Biochemist: The target is an Rv3235 family protein from Nonomuraea: MSSLPQHAAVSDPLVWGPPGASPDERKLRQLGQALAEVLSGRRPPESVADRLTDRAYRELVRAGRMIETKRPPFVGSPHVKEPKDGAVEMCLLVHCGERSHVLAVRLERRGVQWLCTDFETA

The starting nanobody, numbered sequentially along its chain, is: EVQLVESGGGLVQPGGSLTLSCAASGFTISVYIMAWYRQAPGKKRELVAYISPGGYADYMKSVKGRFTISRDNAKNSVYLQMNSLRAEDTAVYYCAAFRLGEGREYWGQGTLVTVSS

In silico complex, binder last:
Amino acid sequence: MSSLPQHAAVSDPLVWGPPGASPDERKLRQLGQALAEVLSGRRPPESVADRLTDRAYRELVRAGRMIETKRPPFVGSPHVKEPKDGAVEMCLLVHCGERSHVLAVRLERRGVQWLCTDFETA
Amino acid sequence: EVQLVESGGGLVQPGGSLTLSCAASGFTISVYIMAWYRQAPGKKRELVAYISPGGYADYMKSVKGRFTISRDNAKNSVYLQMNSLRAEDTAVYYCAAFRLGEGREYWGQGTLVTVSS
Repeated sequence: MSSLPQHAAVSDPLVWGPPGASPDERKLRQLGQALAEVLSGRRPPESVADRLTDRAYRELVRAGRMIETKRPPFVGSPHVKEPKDGAVEMCLLVHCGERSHVLAVRLERRGVQWLCTDFETA
Repeated sequence: EVQLVESGGGLVQPGGSLTLSCAASGFTISVYIMAWYRQAPGKKRELVAYISPGGYADYMKSVKGRFTISRDNAKNSVYLQMNSLRAEDTAVYYCAAFRLGEGREYWGQGTLVTVSS
């Protein structure tokens, strides 16, 4: 259990092993956590800017605070699928005290990096 | 026309059970995340459970172990089995559908569940 007051920025490239390898679950969960924190107004969107395409980043900024919560959000394990080579989609539950939200995220391979191209929360 | 139509709500005593159904028309649920939400009077709508296109389900903490969401893609329907009902489960329950890359969510009109003696 971490006692740190903030999460590390998601600034490093998300790199999987050999080409075509599935994304690491831990890195996917970390991205999901960071996105949930941004969507709840608890993390600046700039801290995740290099993990998203320009279009997805603009959508993240436009979305603003879509998750209203008094407690820091906490995400569960991602449920991941690969609809095609070079694409990953995941769903995760975002716990906000008594309330929860679904966060869905799509990532696509851009060279040796994977970037979020789309997200939805409900 | 896209529709989600909930049914199965009603009045039940604490400790009782209900099954909610959600029938979709105008689209095929197989590629959608399907979810149940609820809204109690004077409160914000909250997620109860969701089920992924692949059938993986998860639940809000207060209903885990008591509620089960399921989908039947052949019948284009989603269900919520509610057991061990409590007064705090009283709400209008809504079926919802959404998918990644689509900016539109689909919502039903809701079905009322009242848990009272």

Structural biologist: None of these binders has been made or assayed, so structures and outcomes alike are predictions.

Biochemist: The first round is F98V. Which binds more strongly, the variant or the starting design?

Structural biologist: The starting design is predicted to, so it remains the incumbent. Phe98, in the binder's CDR3, rests against the target's Val102 and Ala122. With valine, no reliable binding pose emerges. The shorter side chain may fail to fill that nonpolar space.

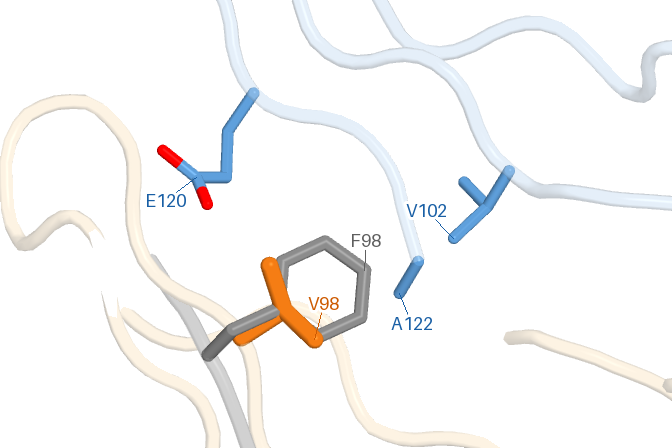
F98V near target Val102, Glu120 and Ala122, with the old side chain gray, the new one orange and target residues blue. Here and below, any dashes link polar atoms that lie close in one sampled model; the text follows the consensus of the predictions, so the two can differ.

Biochemist: Does F98Y reduce the binder's affinity?

Structural biologist: Yes, predicted affinity falls sharply. Tyrosine only adds a hydroxyl to the ring that meets the target's Val102 and Ala122, yet the variant cannot be placed with confidence. Perhaps that polar group lacks room or a hydrogen-bond partner.

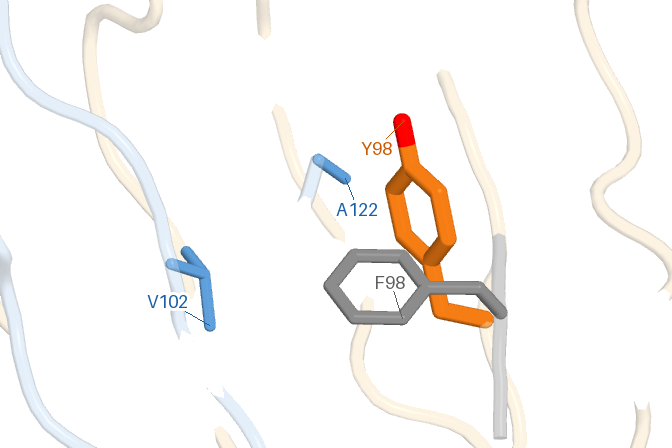
F98Y laid onto the incumbent's pose, beside target Val102 and Ala122.

Biochemist: Is F98A an improvement over the incumbent?

Structural biologist: No, it is predicted to be a large step backward. A methyl group replaces the side chain covering the target's Val102 and Ala122, and the pose is again uncertain. Together, these mutations suggest that the site needs both bulk and a wholly nonpolar surface.

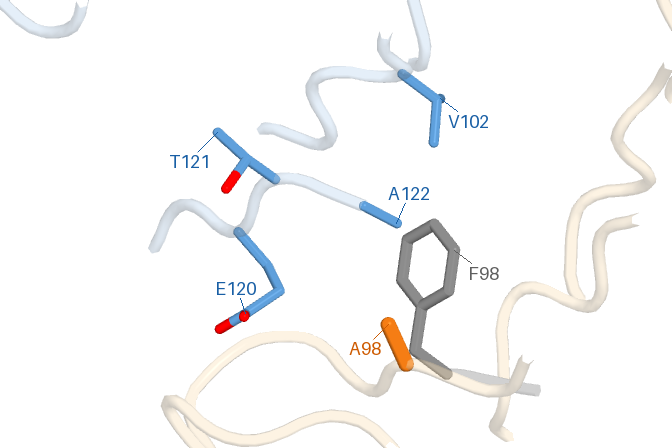
F98A with target Val102, Glu120, Thr121 and Ala122.

Biochemist: Does D58K give better affinity?

Structural biologist: No, much poorer predicted affinity. Asp58, in the binder's CDR2, lies against the target's Leu93. Lysine reverses the charge and adds length. Either could matter, but there is no trustworthy pose from which to judge.

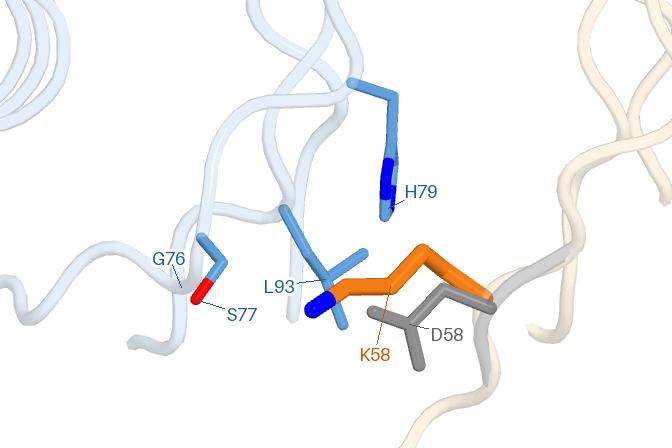
D58K laid onto the incumbent's pose, near target Gly76, Ser77, His79 and Leu93.

Biochemist: Could you say whether G101N is a favourable change?

Structural biologist: It is predicted to be unfavourable. Gly101 in CDR3 only grazes the target's Asp118 and Glu120, and asparagine similarly brushes Arg106 and Asp118. Such faint contacts don't explain the loss, though the loop may rely on glycine's backbone freedom.

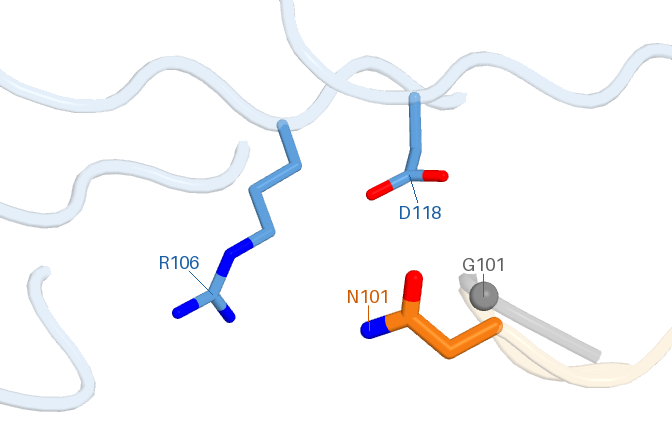
G101N beside target Arg106 and Asp118.

Biochemist: Does the D58E variant bind more tightly than the incumbent?

Structural biologist: No, it is expected to bind about as tightly, so aspartate stays. Glutamate makes only glancing contact with the target's Leu93 but retains the negative charge. Set beside the lysine result, that suggests charge matters more here than close packing.

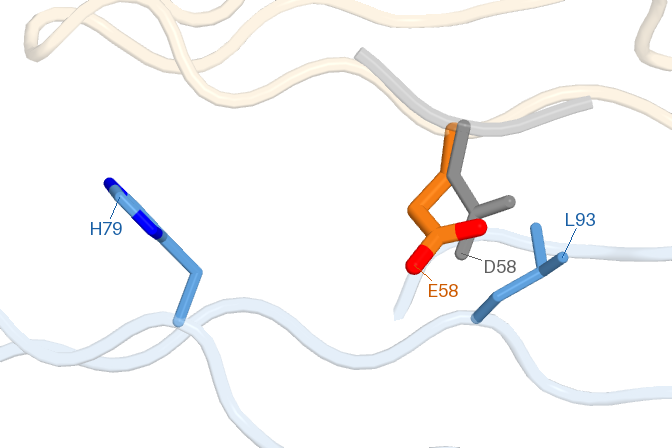
D58E with target His79 and Leu93.

Biochemist: How does Y56S rank against the incumbent?

Structural biologist: The variant is predicted to bind more strongly and becomes the incumbent. At this CDR2 position, both tyrosine and serine sit against the target's His79. The ring seems dispensable, and a small polar side chain may fit more easily beside the histidine.

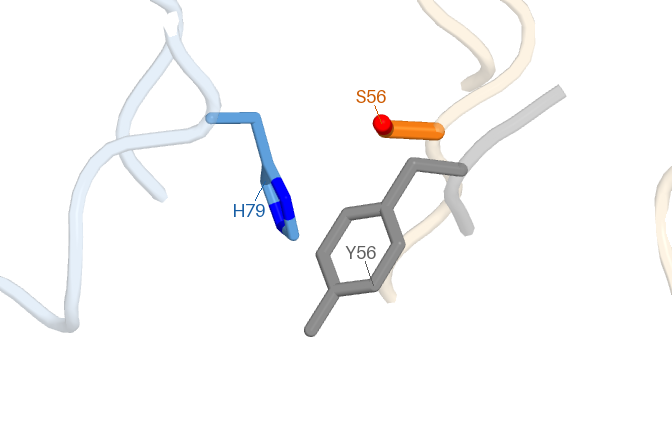
Y56S next to target His79.

Biochemist: With Ser56 now in the binder, does S52T reduce affinity?

Structural biologist: No, it raises predicted affinity and is carried forward. Ser52 in CDR2 scarcely reaches the target's Cys91, whereas threonine packs against it, plausibly filling a small gap with its extra methyl group. The binder's Asp58 also gains contact with the target's His79.

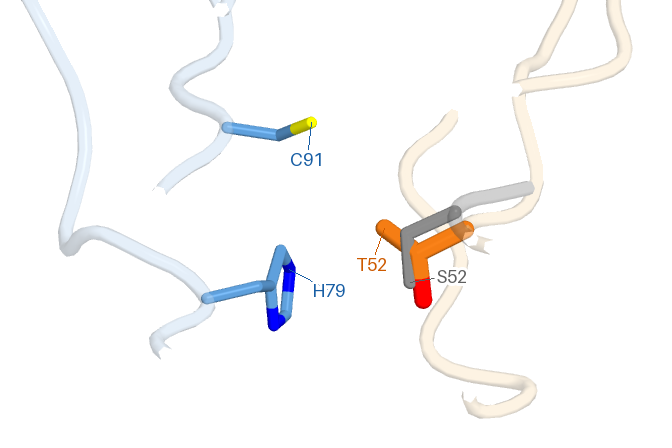
S52T with target His79 and Cys91.

Biochemist: Is S56T an improvement on that new incumbent?

Structural biologist: No, it is computed to be a step backward, so serine stays. Both residues contact the target's His79, and the binder's Glu46 even gains a contact with target Arg99, so the contacts offer no clear cause. Since tyrosine and threonine both trail serine, I infer that small size helps here.

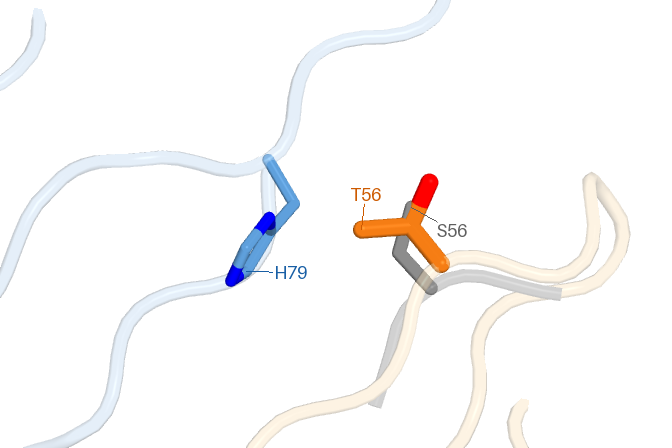
S56T beside target His79.

Biochemist: Does Y50V give the binder better affinity?

Structural biologist: No, its modelled affinity is far poorer. In the incumbent, Tyr50 of CDR2 spans the target's His79, Cys91, Leu93 and Val102, all on strands. The valine variant has no dependable pose, and its side chain is probably too short to cover that surface.

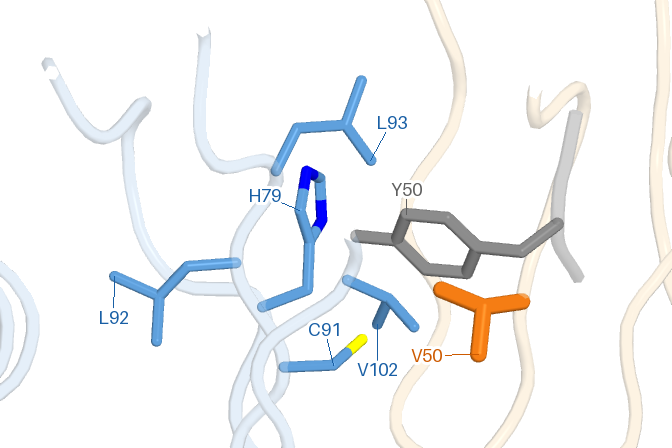
Y50V with target His79, Cys91, Leu92, Leu93 and Val102.

Biochemist: Would D58S be favourable for binding?

Structural biologist: No, it is predicted to be strongly unfavourable. The binder's Asp58 now hydrogen-bonds to the target's His79 and leans on both His79 and Leu93. Serine keeps a hydrogen bond to that histidine, and binder Ala57 adds one through its backbone, but the packing and charge are gone. Hydrogen bonding alone seems insufficient.

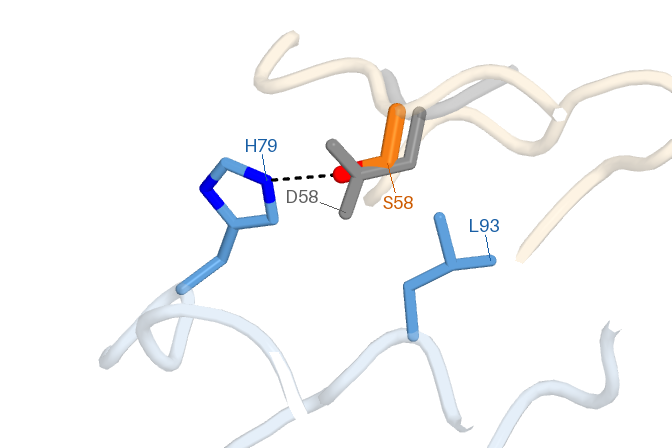
D58S near target His79 and Leu93.

Biochemist: Does the E105I variant bind more tightly?

Structural biologist: Yes, more tightly in the prediction, and it becomes the incumbent. Glu105 in CDR3 holds a negative charge close to the target's Glu120. Isoleucine removes that charge and settles against the target's Ala122. Relief of repulsion and new nonpolar contact could both contribute, and this round doesn't separate them.

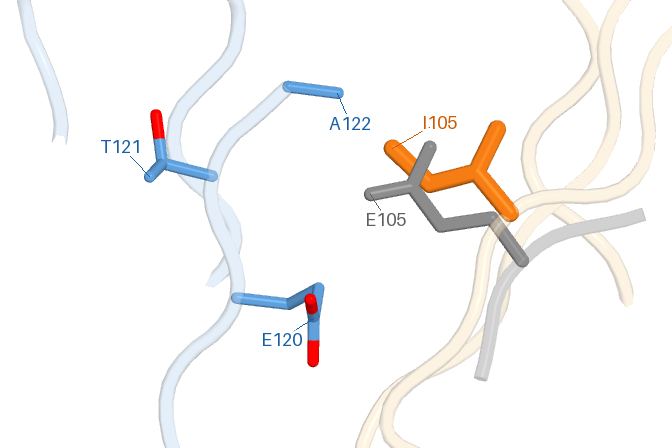
E105I with target Glu120, Thr121 and Ala122.

Biochemist: Rank V31S against that incumbent. Which binds more strongly?

Structural biologist: Neither, as their predicted binding looks equivalent, and valine stays. This CDR1 position makes no consistent contact with the target as either valine or serine, which probably explains why the change in polarity matters so little.

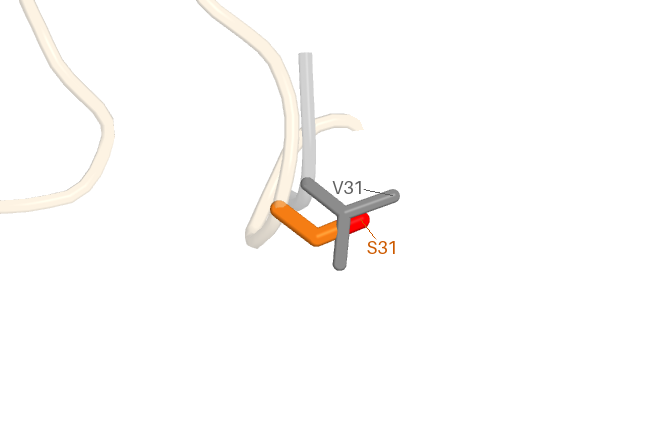
V31S, with no target residue close enough to be drawn.

Biochemist: Does L100T reduce affinity?

Structural biologist: No, computed affinity is about unchanged, and leucine is retained. Leu100 in CDR3 contacts the target's Glu89, Ala104, Val105, Arg106, Asp118 and Phe119. Threonine gives up Glu89 and Arg106 but keeps the rest, which apparently suffices. A residue can touch a broad patch and still tolerate substitution.

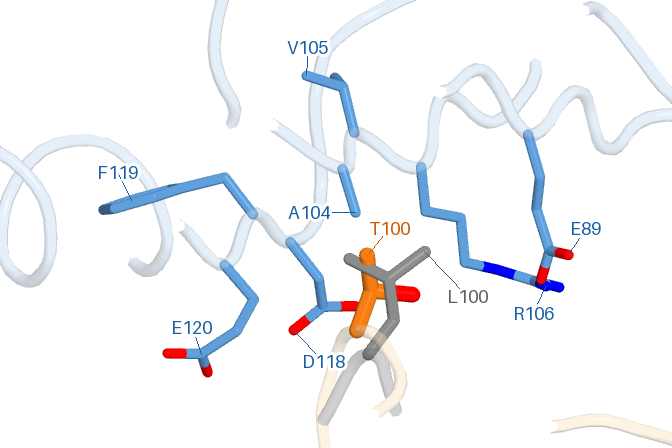
L100T among target Glu89, Ala104, Val105, Arg106, Asp118, Phe119 and Glu120.

Biochemist: Is Y50S an improvement over the incumbent?

Structural biologist: No, the prediction is a major step backward. Of the target residues that tyrosine covers, serine retains just a light touch on Val102, and the binder's Ile33 loses its contact with target Cys91. As with valine, a small side chain seems unable to stand in for the broad ring.

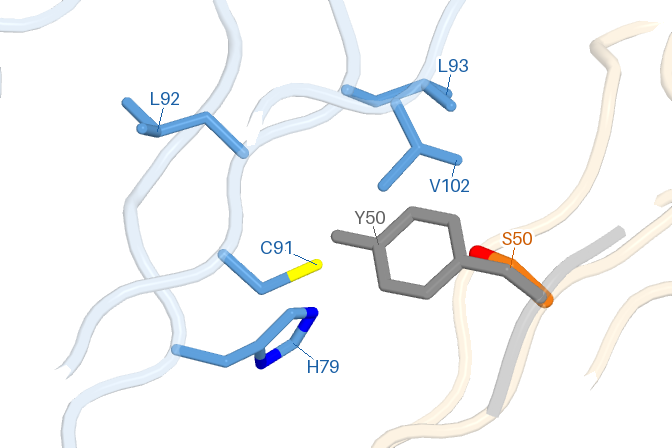
Y50S with target His79, Cys91, Leu92, Leu93 and Val102.

Biochemist: Does D58F give better affinity than the incumbent has?

Structural biologist: No, expected affinity is much poorer. Phenylalanine still lies against the target's His79 and Leu93, and binder Met60 gains contact with target Ser100. However, the hydrogen bond to His79 disappears along with the charge, and nonpolar packing apparently cannot compensate.

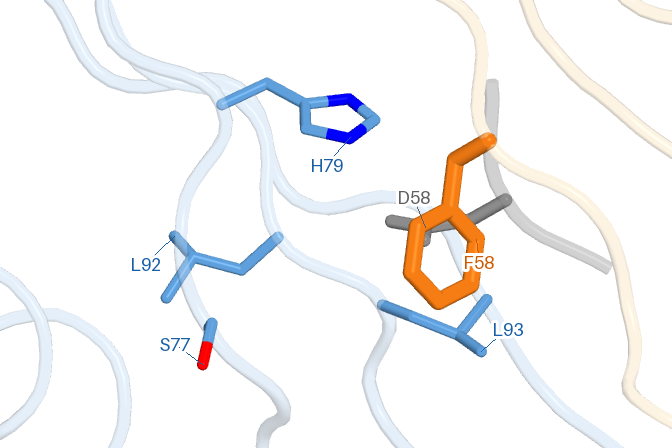
D58F near target Ser77, His79, Leu92 and Leu93.

Biochemist: Could you say whether D58Y is a favourable mutation?

Structural biologist: It is predicted to be highly unfavourable. Tyrosine both touches and hydrogen-bonds to the target's His79 but loses Leu93, while binder Leu47 loses contact with target His101. Of the replacements tried here, only glutamate matches aspartate, so I infer that the site favours a carboxylate near His79.

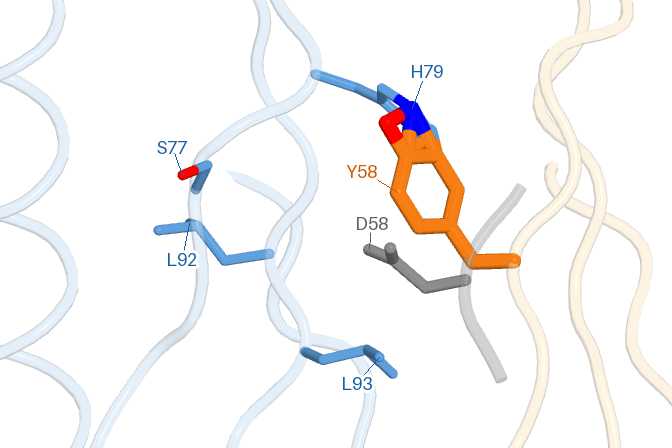
D58Y near target Ser77, His79, Leu92 and Leu93.

Biochemist: Which design comes out best overall?

Structural biologist: The one carrying Y56S, S52T and E105I. It is predicted to bind far better than the starting design, with a confidently modelled interface. Its sequence is: EVQLVESGGGLVQPGGSLTLSCAASGFTISVYIMAWYRQAPGKKRELVAYITPGGSADYMKSVKGRFTISRDNAKNSVYLQMNSLRAEDTAVYYCAAFRLGEGRIYWGQGTLVTVSS

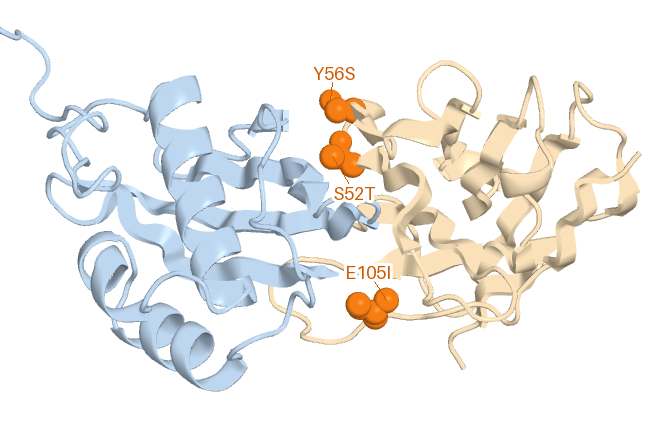
The whole final complex, with the target pale blue, the binder pale orange and the side chains changed by S52T, Y56S and E105I as orange spheres.

Biochemist: So what does this target want from a binder?

Structural biologist: The predictions favour aromatic rings laid over the nonpolar side chains of its strands. The binder's Tyr50 covers the target's His79, Cys91, Leu93 and Val102, while binder Phe98 covers target Val102, Glu120 and Ala122. Near the target's His79, they favour an acidic residue at binder position 58, either aspartate or glutamate, and a small serine at 56. Threonine at binder position 52 joins Ile33 against the target's Cys91, and isoleucine at 105 suits the target's Ala122. Binder position 100 accepts leucine or threonine, and 31 accepts valine or serine.

The framework also takes part in the modelled interface, although no round tests it. The binder's Tyr37 hydrogen-bonds to the backbone of target Ala122, and its Lys44 forms a salt bridge with target Glu68 despite lying near the like-charged Arg99. Binder Arg45 makes a backbone hydrogen bond to that same arginine, and binder Leu47 rests on target Ser100 and His101.

On the binder, the predictions argue against shrinking the rings at 50 or 98, adding a hydroxyl to Phe98, enlarging Ser56 or swapping Gly101 for asparagine. They also suggest judging charge site by site: avoid a neutral or positive residue at 58, beside the target's His79, and avoid a negative one at 105, beside the target's Glu120.